# Editing a minibinder against a LuxR-type protein

The target is an HTH luxR-type domain-containing protein from the Chryseobacterium group.

Target sequence: MQIDNLNQEVVRLKRLLNKDVFSEETLKDLVDSIQLNDTVFLEKFEVFFPGFFDKVQKISENPLTGSDLKMCAMLKLGFTAKQIAIYTNSSIKSVEGKIYRLRKKLNINTDEDSKAWFIVL

Starting binder: MSEEEEERFRFVVEFQIRAAYLLSEKFPENPDDPEKREILRALAKRASKANEDDDVPEIEEIAEIILEVN

All structures and outcomes here come from computation, not from laboratory measurement.

## Variant 1

What do F9L, Q16I, R18K and R41F do to the starting binder?

Prediction: Together they are very harmful. Originally, binder F9 rests against target Q83 and Y87, R18 hydrogen-bonds to the target's F22 backbone, and R41 pairs with target E112. The variant has no reliable pose, and no single edit can be blamed. The starting binder remains the working design, which changes only when a variant improves on it.

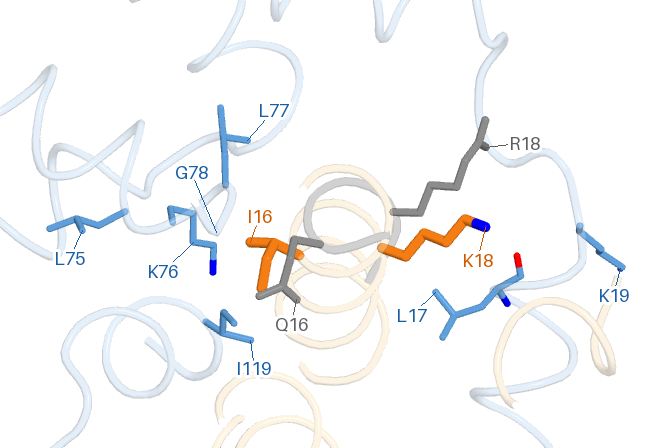
R18K and Q16I overlaid on the earlier pose near target L17, L77 and G78, with old side chains gray, new ones orange and target residues blue. In every panel, a dashed line is a polar contact in that particular model; the text counts only contacts that most of the models share.

## Variant 2

Does I66A, in the binder's third helix, matter?

Prediction: It is harmful. I66 has no lasting target contact, so contacts do not explain why the pose becomes uncertain. Alanine may leave the binder's own helices less well packed.

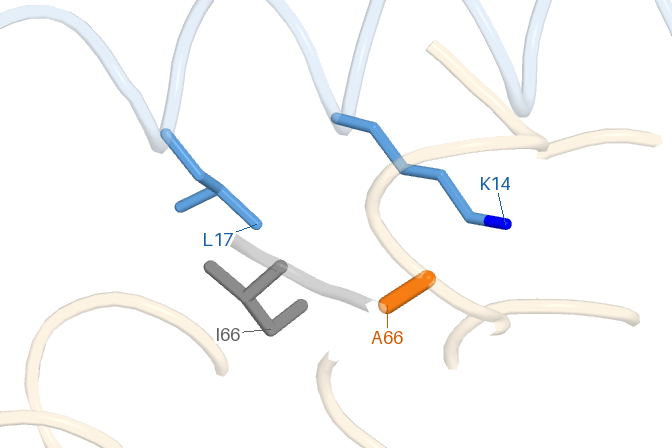
I66A on the earlier pose, with target K14 and L17.

## Variant 3

How does the binder fare with E5V, S24W, I65Y and I66Q?

Prediction: The set does great harm. Of these positions, only S24 in the first helix steadily touches the target, at F49. Tryptophan may be too bulky there, but with other edits present and no dependable pose, that is only an inference.

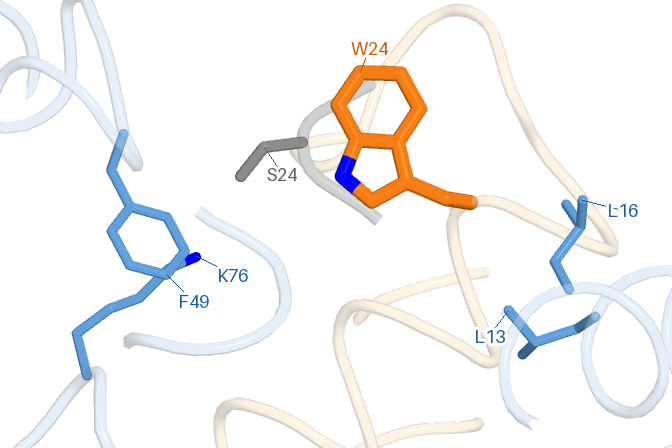
S24W on the earlier pose, near target F49 and K76.

## Variant 4

What happens with R18M in the first helix?

Prediction: The edit is harmful. Binder R18 lies against target L17 and L27 and hydrogen-bonds to the backbone of F22. Methionine's side chain cannot donate that bond, which may be why the binder no longer docks convincingly.

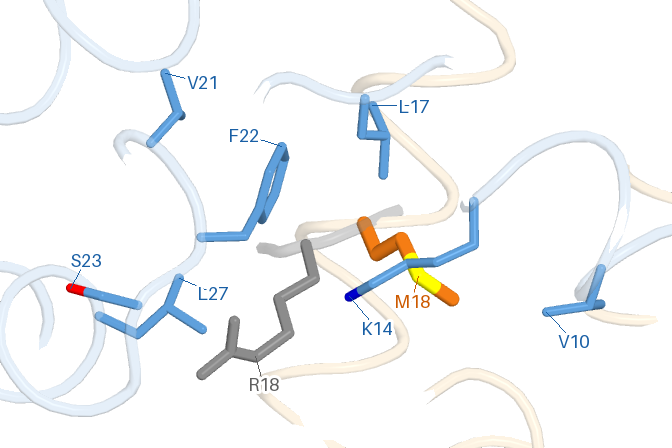
R18M with target L17, F22 and L27.

## Variant 5

What if L67F puts an aromatic ring on the third helix?

Prediction: This is harmful, and the binder's placement becomes uncertain. L67 makes no consistent contact with the target, so the interface offers no explanation.

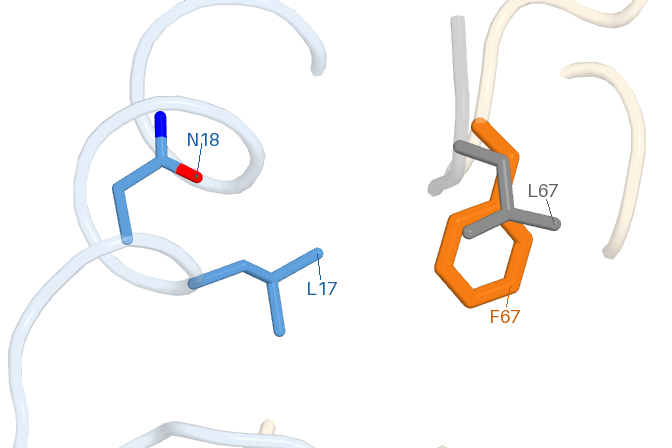
L67F with target L17 and N18.

## Variant 6

How does E52M, in the second helix, affect the design?

Prediction: It does harm. Binder E52 sits against target T80 and forms a salt bridge with target K115. Neutral methionine cannot pair with the lysine's charge, a plausible reason why no clear pose emerges.

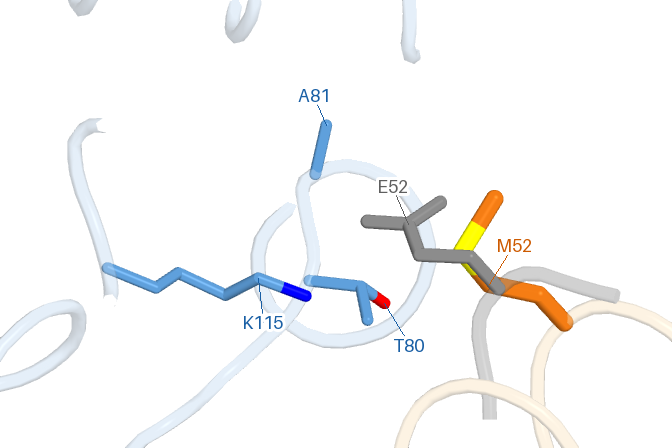
E52M with target T80 and K115.

## Variant 7

What follows from I17N in the first helix?

Prediction: It is strongly harmful, leaving no trustworthy pose. Binder I17 nestles against target L27 and L77. Asparagine probably suits these leucines poorly, since burying its amide costs hydrogen bonds to water that they cannot replace.

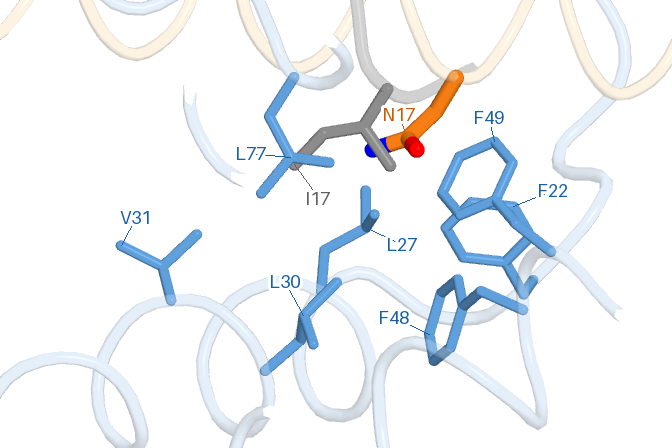
I17N on the earlier pose, among target F22, L27 and L77.

## Variant 8

What is the combined effect of F9L, F15A, Q16I and E29K?

Prediction: The combination is very harmful. In the working design, F9 meets target Q83 and Y87, F15 grazes target L17, Q16 grazes target L77 and G78, and E29 has no steady partner. The variant cannot be placed reliably, so the cause stays open.

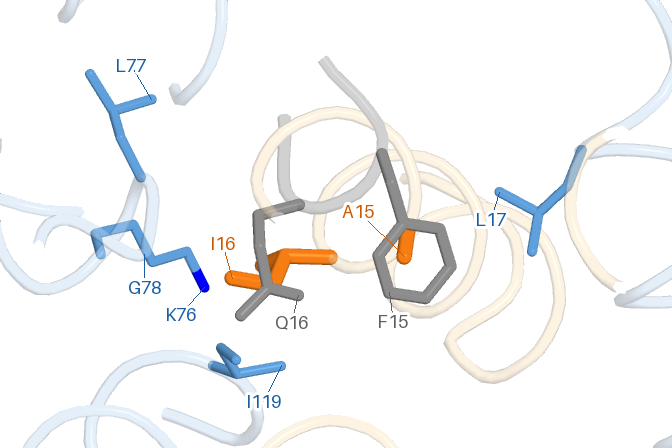
Q16I and F15A on the earlier pose, near target L17, L77 and G78.

## Variant 9

Where do Q16I, R18K, R37Q and L67K take the design?

Prediction: They do severe harm, and no dependable pose remains. Binder R37 and L67 have no stable target contacts. Lysine may not reproduce R18's bond to the target's F22 backbone, while Q16I, shared with variants 1 and 8, is another suspect.

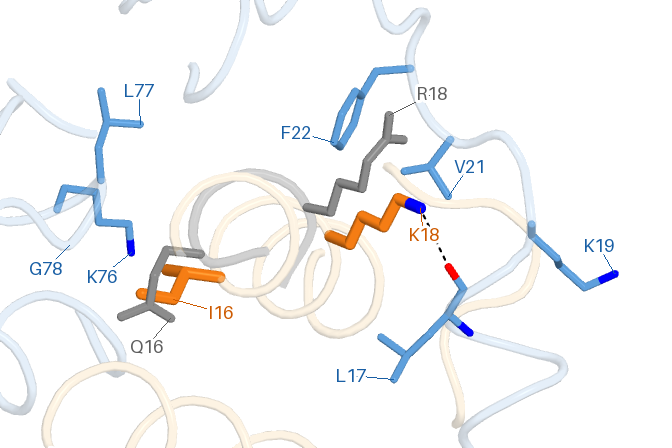
R18K and Q16I with target L17, F22, L77 and G78.

## Variant 10

Does N70T, at the binder's last residue, make a difference?

Prediction: It is harmful. This loop residue has no persistent target contact, and the contacts leave the variant's uncertain docking unexplained.

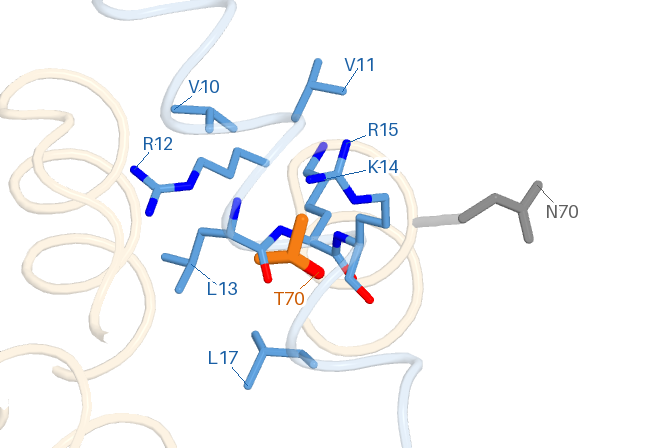
N70T on the earlier pose, with target V10, K14 and L17.

## Variant 11

What about a smaller side chain in the third helix, L67V?

Prediction: Valine is harmful, as phenylalanine is, and again the pose is unclear. Since L67 has no steady target partner, leucine may simply suit the binder's own fold better.

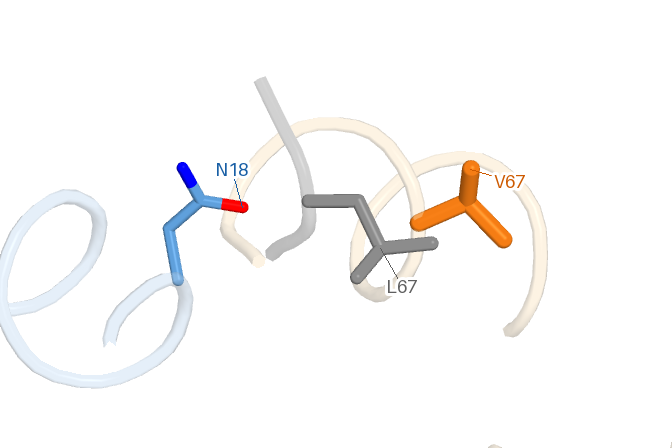
L67V on the earlier pose, with target N18.

## Variant 12

How do F9L, E14M, F15Y and F27Y act together?

Prediction: They are very helpful, and all four enter the working design. Binder L9 keeps F9's contacts with target Q83 and Y87 and adds I86. Where E14 only brushes target L27, M14 lies against E24, L27 and K28. Binder Y27 settles onto target V120, which F27 hardly reaches, while Y15 loses a faint contact with target L17.

The pose shifts, and binder R18 gives up target L27 and its bond to the F22 backbone. Methionine plausibly suits the target's leucine better than glutamate does, and avoids a like charge near target E24, but no edit can be credited alone.

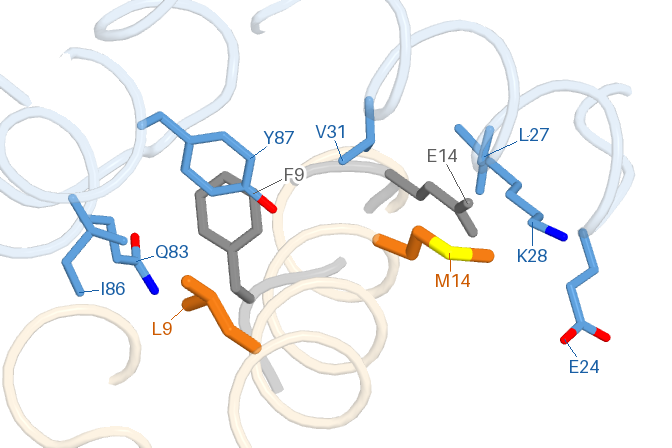
F9L and E14M near target E24, L27, Q83, I86 and Y87, with the old binder overlaid on the new pose.

## Variant 13

What does R41F, in the second helix, do on its own?

Prediction: It is helpful and is carried forward. In the shifted pose, binder R41 only skims target V120. F41 packs against both A116 and V120, and binder K45 also gains contact with A116. A nonpolar ring probably suits this patch better than a charged group. The edit also appears in variant 1, so a harmful set can contain an edit that helps in another setting.

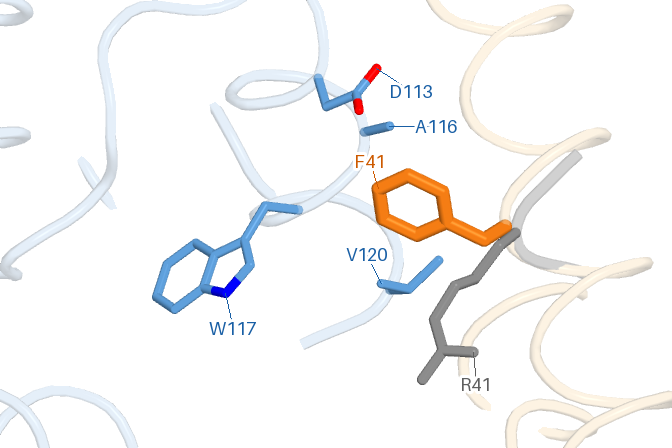
R41F with target D113, A116, W117 and V120.

## Variant 14

What comes of Q16E, F41I, E52D and D54H?

Prediction: The set is strongly harmful. In the working design, Q16 now hydrogen-bonds to target Q83 and the G78 backbone, whereas E16 merely rests on G78. Binder I41 keeps target V120 but loses A116, D52 keeps the bridge to target K115 but loses T80, and H54 loses a light touch on target Q83.

The pose moves, trading contacts with target V31, F79 and I86 for others with F49, K115 and V120. Glutamate's inability to donate a hydrogen bond may contribute, though it is not tested alone.

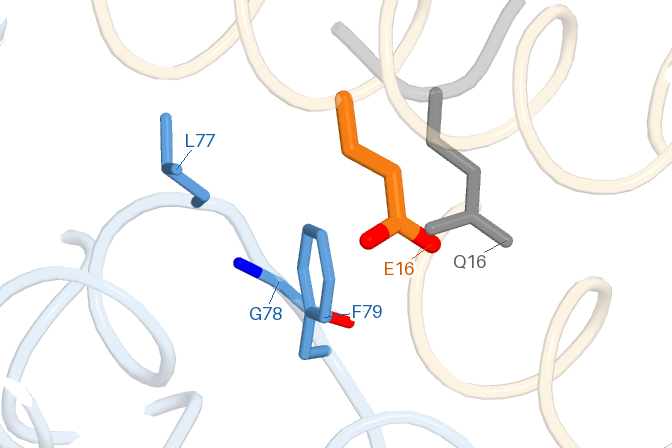
Q16E near target L77, G78 and F79, with the old binder overlaid on the new pose.

## Variant 15

How does the design respond to L9Y, A20Q, E25A and N51G?

Prediction: These edits are very harmful. Binder Y9 retains target I86 but loses Q83 and Y87. Position 20 exchanges target L77 for I119, and G51 lacks N51's hydrogen bond to the target's G78 backbone. Position 25 has no steady contact either way. The pose shifts and binder K45 leaves target A116, perhaps because the larger side chains fit poorly or the lost bond helps set the alignment.

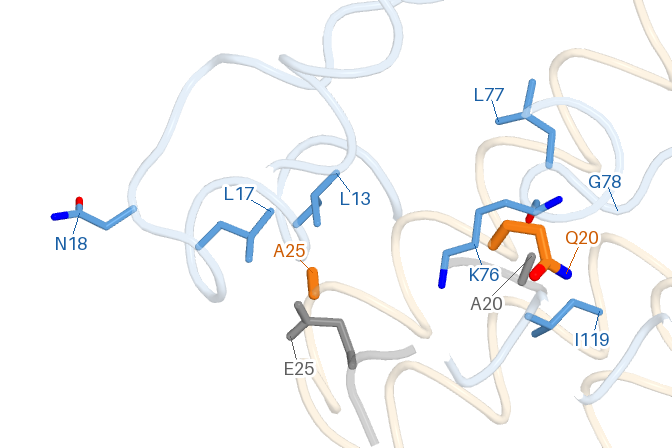
A20Q and E25A with target K76, L77 and I119.

## Variant 16

What is the effect of Q16Y, Y27F, E29Q and L67Y?

Prediction: Together they do great harm, leaving no credible pose. The edits replace Q16, which bonds to target G78 and Q83, alter the ring lying on target V120, and remove E29's charge pairing with target K55. Binder L67 has no regular partner. Any of these changes could contribute.

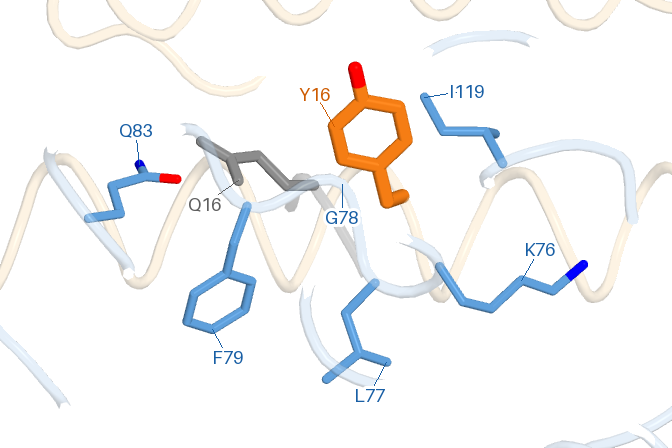
Q16Y on the earlier pose, near target G78, F79 and Q83.

## Variant 17

What does Q16I do by itself?

Prediction: It is highly harmful. The hydrogen bonds to target G78 and Q83 disappear, I16 finds no lasting contact, and the binder adopts a different pose. This suggests that glutamine's amide helps fix the binder's orientation, consistent with the harm in every variant that replaces it.

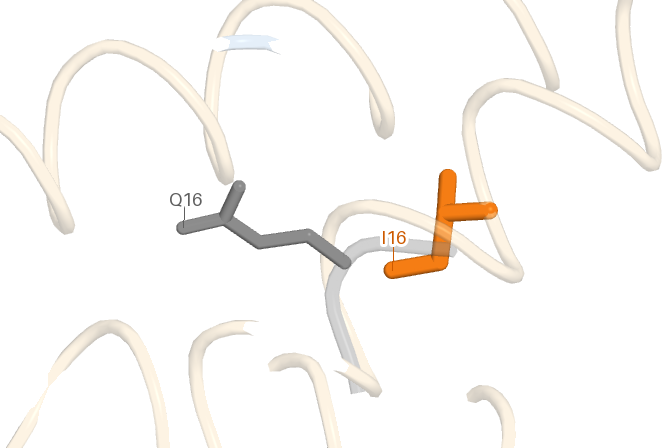
Q16I, with the old binder overlaid on the new pose.

## Variant 18

How does Y21D, in the first helix, turn out?

Prediction: It is very harmful. Binder Y21 packs among target F22, F48 and F49, while the variant has no settled placement. A short, charged aspartate is probably unable to cover this aromatic patch and is costly to bury there.

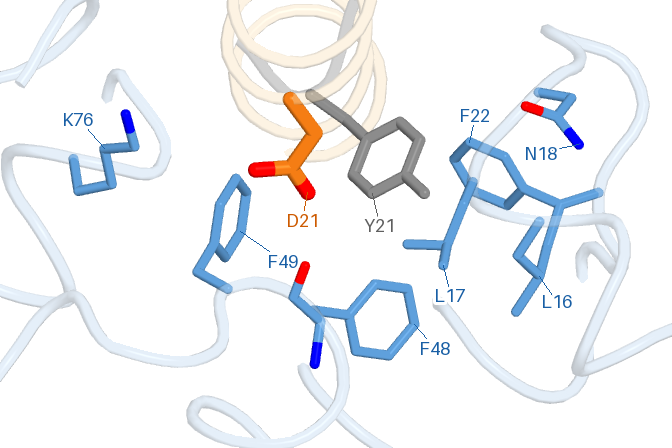
Y21D on the earlier pose, near target F22, F48 and F49.

## What the target wants from a binder

The best design overall is variant 13, carrying F9L, E14M, F15Y, F27Y and R41F. It is predicted to be far better than the start, with a confidently modelled interface.

Final binder: MSEEEEERLRFVVMYQIRAAYLLSEKYPENPDDPEKREILFALAKRASKANEDDDVPEIEEIAEIILEVN

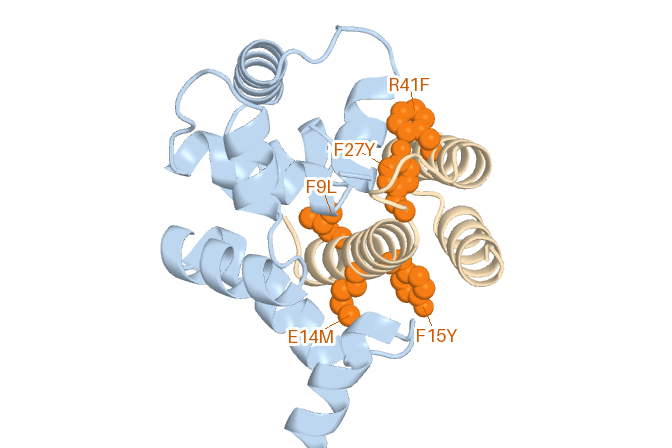
The final complex, with the target pale blue, the binder pale orange and side chains that differ from the start as orange spheres.

The predictions favor a largely nonpolar face on the binder's first helix. Single edits support an aliphatic I17 against target L27, L77 and F79, and an aromatic Y21 against target F22, F48 and F49. On the second helix, they support a hydrophobic F41 over target A116 and V120. Binder L9 near target I86 and Y87, M14 on target L27, and Y27 on target V120 are favored only as a group, together with Y15.

Polar contacts appear to align this surface. The predictions favor glutamine at binder position 16, bonding to target G78 and Q83, and glutamate at 52, facing target K115. Binder N51 bonds to target G78 and E29 pairs with target K55, though neither is tested alone.

They disfavor replacing Q16, removing the charge of E52, or putting short polar side chains at 17 and 21. They also suggest caution at I66, L67 and N70, where single edits to the starting binder are predicted to be harmful even without steady target contact.